The target was a prealbumin-like fold domain-containing protein from Lactobacillales, and the binder was a nanobody (VHH).

Target sequence: KTGSVVLNKTDGDTGKTLAGAVFDLYKKNGTKIASGLTTDAKGQIKVNDLKPGDYYFVETAAPAGYELNDSKLNFTVELQTTAKVATVSATNAEKTGSVVLNKTDSD

Starting nanobody: QLQLVESGGGLVQAGGSLRLSCTASGSVDDMGWFRQGPGKEREFVAVISRDESVIYYVDSVKGRFTISRDNAKNTLYLQMNSLKSEDTAVYYCAAWALFGGIYEAYWGKGTRVTVSS

Predicted structure:
Amino acid sequence: KTGSVVLNKTDGDTGKTLAGAVFDLYKKNGTKIASGLTTDAKGQIKVNDLKPGDYYFVETAAPAGYELNDSKLNFTVELQTTAKVATVSATNAEKTGSVVLNKTDSD
Amino acid sequence: QLQLVESGGGLVQAGGSLRLSCTASGSVDDMGWFRQGPGKEREFVAVISRDESVIYYVDSVKGRFTISRDNAKNTLYLQMNSLKSEDTAVYYCAAWALFGGIYEAYWGKGTRVTVSS
């Protein structure tokens, strides 16, 4: 029996969906299931065919202009007779001073 | 194996235009353009869903770039007008497809765009 997960990626302040954020997926014990998972046009990563158990996502690259948030995003695939899609929410905060950096072109 | 091949990059003067193309070797879902400028992280540029109902751009290119796709040819386009020196980058095509239970982005090797002042 398997389940699935959807990760939804947004700007933490505005709620805008964010394409281009990159995550790795692990089992709770640290075994890497997948790497380089990138959020799509709808800010989503979808993974099917997961065995029941505990998992987490870790962001490895934030979209340009956003601070990396590499906190473990835990979720559980339940051992149940009804098919359920686990849902994980991830947010990024914009980098401080991004408008000022564009103005100066200094780096 | 899903392959993406970009073309259309080159050297252009500021204020000029280029049209990028990207052809996928098979059917894909969402597609998009990302770019990586010198010494910078790869950044989102524009994305388009398979049915074209979701289209959006990074603010810095809005009104200047137009993303489009021809699903019959598995081809993505980026029309880039009013180019600025900050648009100088390697432009990467991305396409999402379900493979082995994972909905993954696949990437082309990139096409270089250089905007001279």
């Amino acid at each position: 029996k398997t389940g699935s997960v959807v990760l939804n990626k947004t700007d933490g302040d505005t709620g805008k969906t964010l394409a281009g954020a990159v995550f790795d997926l692990y089992k709770k014990n640290g075994t890497k299931i997948a790497s380089g998972l990138t959020t799509d046009a709808k800010g989503q990563i979808k993974v099917n065919d997961l065995k029941p158990g505990d998992y987490y996502f870790v962001e490895t690259a934030a979209p340009a202009g956003y601070e990396l948030n590499d906190s473990k995003l835990n979720f559980t695939v339940e051992l149940q007779t009804t098919a359920k899609v686990a849902t994980v929410s991830a947010t990024n905060a914009e980098k401080t001073g991004s408008v000022v950096l564009n103005k100066t072109d200094s780096d | 194996q899903l392959q993406l091949v970009e073309s259309g990059g080159g050297l252009v003067q500021a204020g000029g235009s280029l049209r990028l193309s990207c052809t996928a070797s098979g059917s894909v879902d969402d597609m998009g353009w990302f770019r990586q400028g010198p010494g910078k992280e790869r950044e989102f540029v524009a994305v388009i869903s398979r049915d074209e109902s979701v289209i959006y751009y990074v603010d810095s290119v809005k009104g200047r770039f137009t993303i489009s796709r021809d699903n019959a040819k598995n081809t993505l386009y980026l029309q880039m007008n009013s180019l600025k020196s900050e648009d100088t980058a390697v432009y990467y095509c991305a396409a999402w497809a379900l493979f082995g239970g994972i909905y993954e982005a696949y990437w082309g090797k990139g096409t270089r765009v250089t905007v001279s002042s």

The modelled site consisted mostly of β-strand, including target residues L37 to D40, Q44 and K46 to D49, along with loop residues such as T17, A19, A41 and K42. Numbering is sequential along each chain and follows no antibody scheme.

Every structure and effect on binding described here was computed rather than measured. Each variant put one substitution into the incumbent, the best nanobody so far. The starting design had no reliably predicted pose, so its contacts were unknown.

## Variant 1: Y103W

Y103W enlarged an aromatic side chain in CDR3, the nanobody's third binding loop. It was predicted to be affinity-reducing and was dropped. The pose remained uncertain, so no contact could explain the loss.

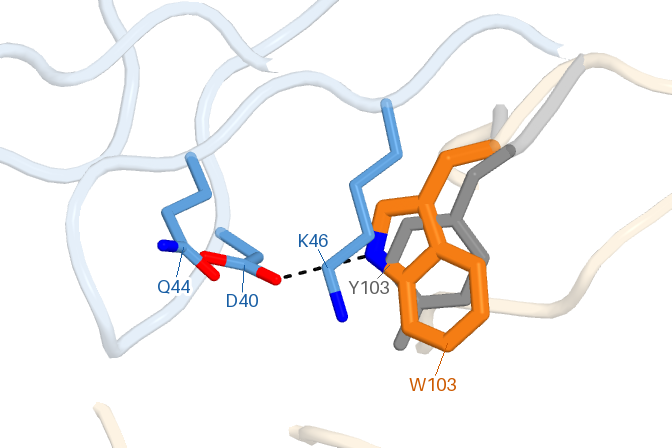
Y103W is shown with the old side chain in gray, the new one in orange, and target D40, Q44 and K46 in blue. In every panel, a dashed line is a polar contact in that particular model; a bond that most other predictions lack is treated as absent in the text.

## Variant 2: W96A

W96A cut a tryptophan near the start of CDR3 down to a methyl group. Here's what that did: it lowered predicted affinity, so W96 stayed. Losing a broad packing surface may have mattered, though neither design docked convincingly.

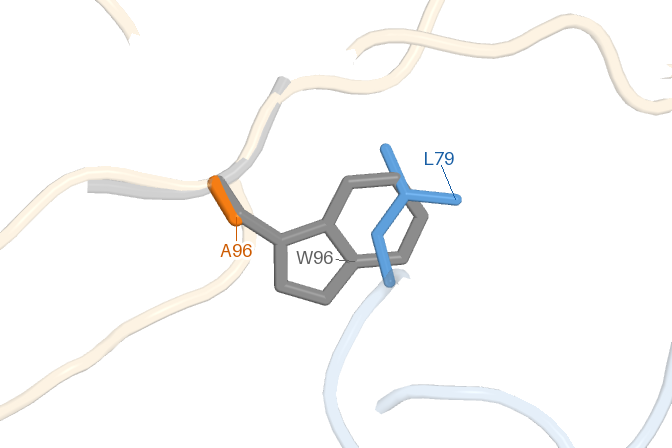
W96A is shown near target L79, with the old binder laid onto the new pose.

## Variant 3: W96Y

W96Y kept the same position aromatic, exchanging the indole for a smaller phenol. Per the model, this probably impaired recognition of the target, and it was set aside. There was again no dependable pose to interpret.

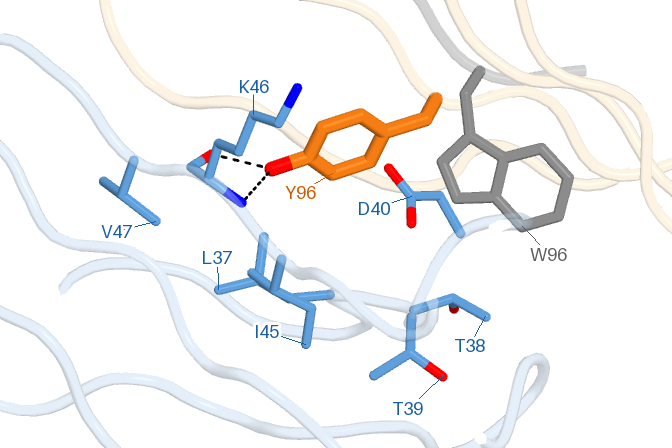
W96Y is shown with target L37 to D40 and I45 to V47.

## Variant 4: D30F

D30F replaced a small acid in CDR1 with a hydrophobic ring. Against the incumbent, it was predicted to be a poorer binder, so D30 remained. With the pose unresolved, lost charge could not be separated from added bulk.

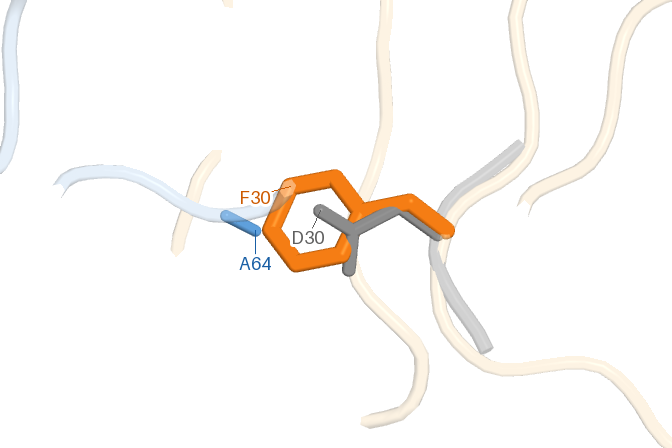
D30F is shown near target A64, with the old binder laid onto the new pose.

## Variant 5: V54Y

V54Y put a large aromatic in place of a compact, branched residue in CDR2. In its presence, modelled binding appeared diminished, and valine was retained. The complex was too uncertain to suggest why.

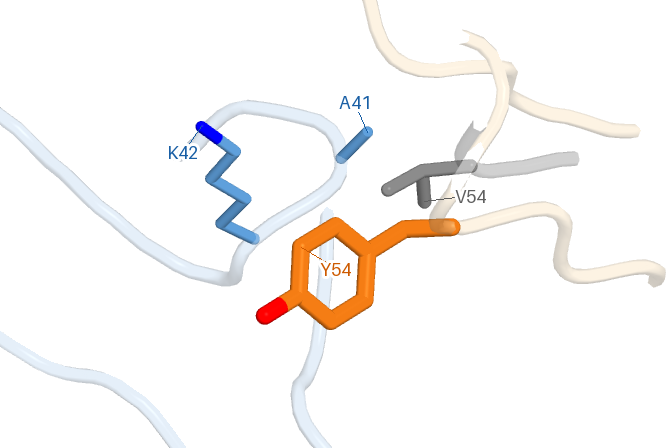
V54Y is shown beside target A41 and K42.

## Variant 6: G101K

G101K added a long, positively charged side chain at a CDR3 glycine. The prediction was roughly affinity-neutral, leaving the starting design as incumbent. This variant did have an interpretable pose, with its lysine against target D49, but proximity to that acid brought no clear advantage.

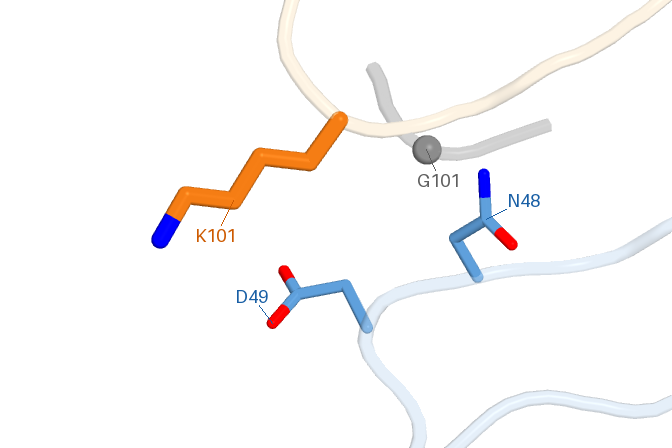
G101K is shown beside target N48 and D49.

## Variant 7: Y103Q

Y103Q exchanged the CDR3 tyrosine, whose contacts were unknown, for a flexible amide. This raised predicted affinity, and the variant became the incumbent.

Q103 hydrogen-bonded to target D40 and the backbone of target Q44. It also lay against target K46, and their backbones shared a hydrogen bond. Since tryptophan had fared worse than tyrosine, a slimmer side chain plausibly let CDR3 settle alongside this strand.

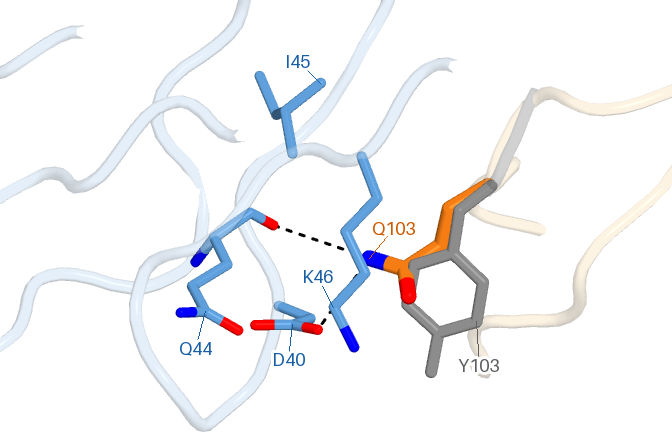
Y103Q is shown with target D40, Q44, I45 and K46.

## Variant 8: W96N

In the new incumbent, W96 hydrogen-bonded to the backbone of target T38 and rested against T39 and D40. W96N substituted a short amide. Per the model, recognition was probably severely impaired, so tryptophan stayed. The pose became unreliable. Asparagine can donate a hydrogen bond, but it presumably lacked the indole's reach and surface.

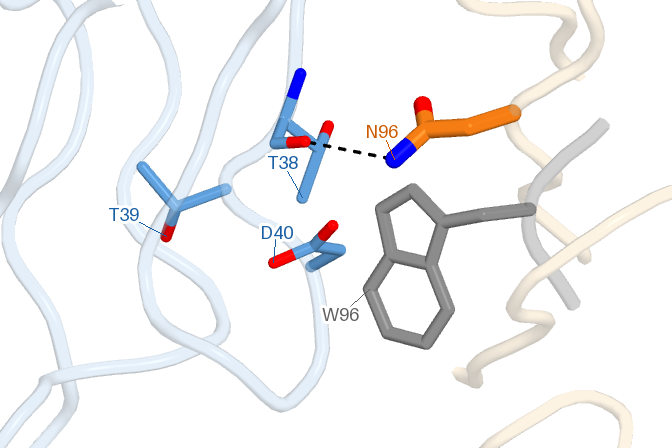
W96N is shown with target T38, T39 and D40.

## Variant 9: D30Q

D30Q neutralized and lengthened the CDR1 aspartate. That residue had formed a salt bridge with target K42, hydrogen-bonded to the backbone of A41, and touched both A41 and the like-charged D40.

Against the incumbent, the variant was predicted to be a far poorer binder and was rejected. No trustworthy pose remained. Any relief of repulsion from target D40 was apparently outweighed by losing the salt bridge or the short side chain's fit.

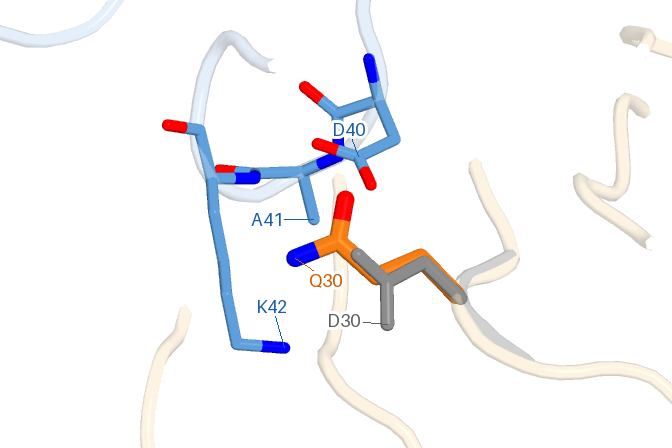
D30Q is shown with target D40, A41 and K42, with the variant laid onto the earlier design's pose.

## Variant 10: Y56H

Y56H placed a smaller polar ring at the end of CDR2, where tyrosine had hydrogen-bonded to the backbones of target T17 and A19. With histidine present, modelled binding appeared greatly enhanced, and Y56H joined Y103Q in the incumbent.

H56 hydrogen-bonded to target T17, while the bond to A19 was gone. The smaller ring may have fitted this loop more comfortably, but the contacts alone did not explain so large a gain.

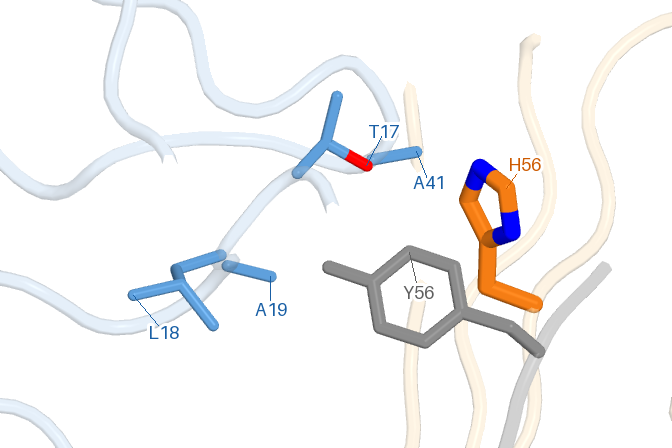
Y56H is shown with target T17, L18, A19 and A41.

## Variant 11: W96Y

W96Y was tried in the H56 background, where tryptophan still bonded to the target T38 backbone and covered T39 and D40. It was predicted to be strongly affinity-reducing and was discarded. The variant could not be placed reliably, suggesting that tyrosine could not reproduce the indole's shape and hydrogen-bond geometry.

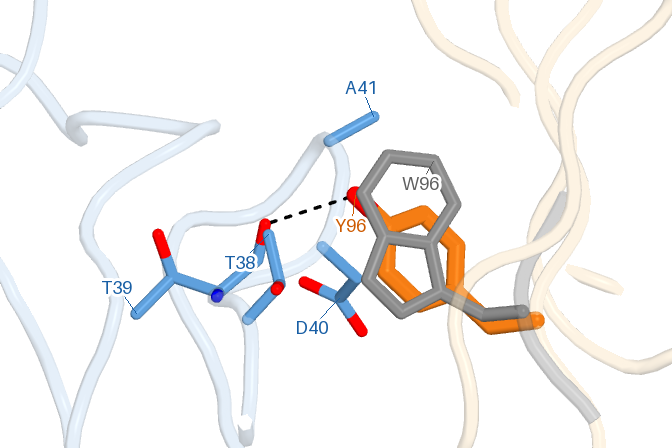
W96Y is shown with target T38, T39, D40 and A41.

## Variant 12: L98F

L98F introduced an aromatic ring at a CDR3 leucine that only grazed target N48. Here's what it did: predicted affinity rose sharply, and F98 was carried forward.

The ring packed against target K46, probably using the hydrocarbon portion of the lysine. Meanwhile, nanobody Q103 lost its hydrogen bonds to target D40 and the Q44 backbone. The new packing apparently more than compensated for them.

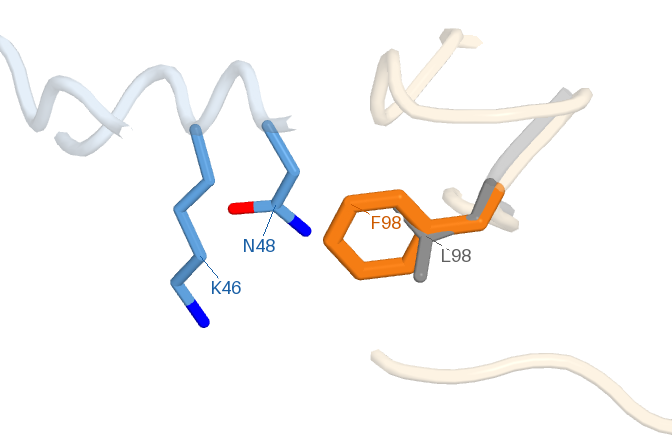
L98F is shown beside target K46 and N48.

## Variant 13: S49F

S49F put a bulky ring at a CDR2 serine in marginal contact with target A41 and K42. Per the model, it probably damaged recognition badly, so serine stayed. The pose was no longer dependable. A likely reading was that the serine's light contact concealed a space too tight for phenylalanine.

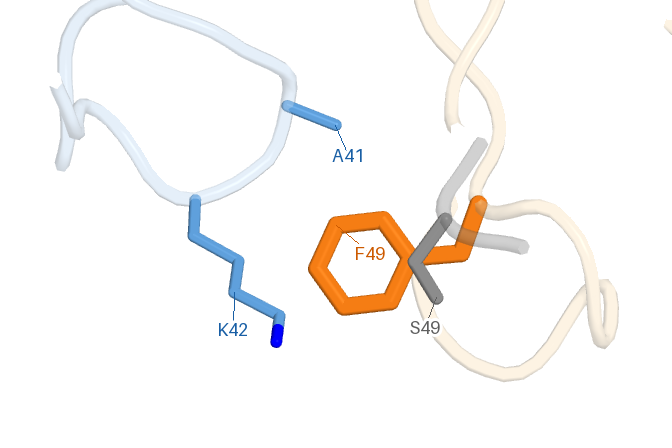
S49F is shown beside target A41 and K42.

## Variant 14: F98V

F98V replaced the ring lying against target K46 with a short, branched side chain. It was predicted to bind far more poorly than the incumbent, which kept F98.

V98 made no consistent target contact, although nanobody Q103 regained its hydrogen bond to target D40. With both leucine and valine trailing phenylalanine, this position seemed to need reach and a flat surface as well as hydrophobicity.

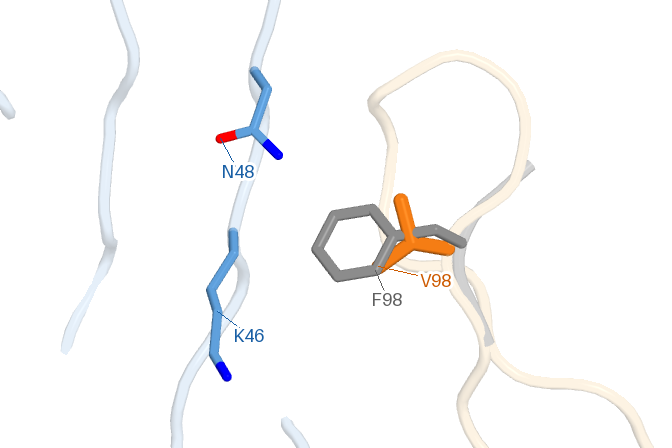
F98V is shown beside target K46 and N48.

## Variant 15: W96Y

W96Y was next tested with F98 in place, the tryptophan's contacts with target T38, T39 and D40 being unchanged. With tyrosine present, computed binding appeared greatly diminished, and the incumbent stood. No reliable pose emerged, so the packing at position 98 apparently could not make up for the missing indole.

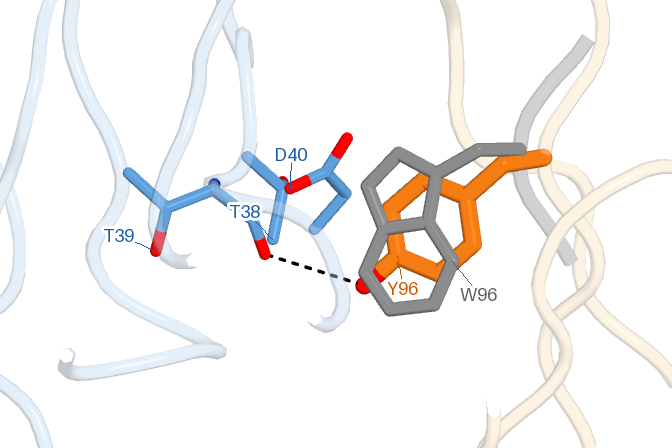
W96Y is shown with target T38, T39 and D40.

## Variant 16: V47M

V47M lengthened a residue at the start of CDR2 that sat against target A41. It was predicted to be strongly affinity-reducing and was not kept. The pose became uncertain, perhaps because methionine crowded a spot that valine already filled.

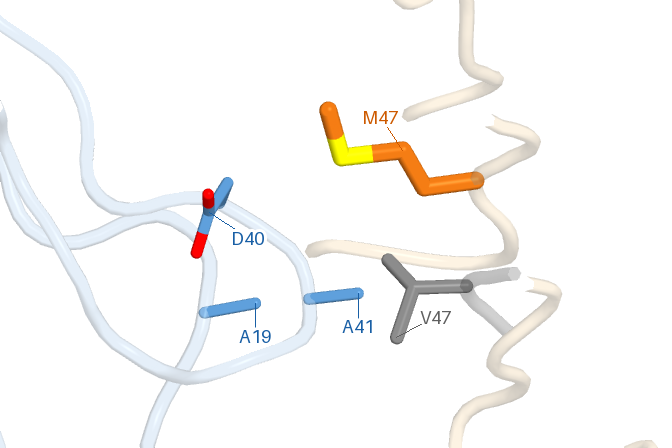
V47M is shown with target A19, D40 and A41.

## The resulting design

The best design overall carried Y56H, L98F and Y103Q, and was predicted to bind far better than the start, with a confidently modelled interface.

Final nanobody: QLQLVESGGGLVQAGGSLRLSCTASGSVDDMGWFRQGPGKEREFVAVISRDESVIHYVDSVKGRFTISRDNAKNTLYLQMNSLKSEDTAVYYCAAWAFFGGIQEAYWGKGTRVTVSS

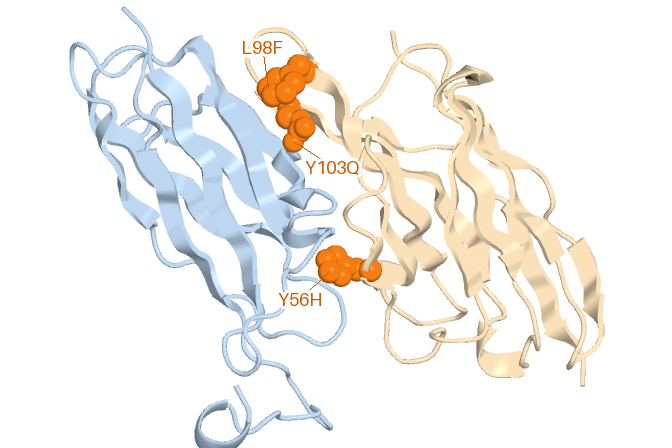
The final complex is shown with the target in pale blue, the binder in pale orange, and side chains that differ from the start as orange spheres.

The predictions favored a CDR3 lying along the target's strands, with nanobody G101 and Q103 bonding backbone to backbone with target N48 and K46, respectively. They preferred tryptophan at 96 against target T38 to D40, phenylalanine at 98 against target K46, and glutamine over a large aromatic at 103.

Around the target's A41 and K42 loop, they favored compact nanobody residues: aspartate at 30, valine at 47 and 54, and serine at 49. D30 kept its hydrogen bond to the target A41 backbone, although its salt bridge was absent from the final model. Histidine at 56 suited target T17. Nanobody F34, E41, F44 and A105 added packing but were never varied.

The changes to avoid, by these predictions, were replacing W96, shrinking F98, exchanging D30 for a larger neutral residue, and adding bulk at positions 47, 49 or 54.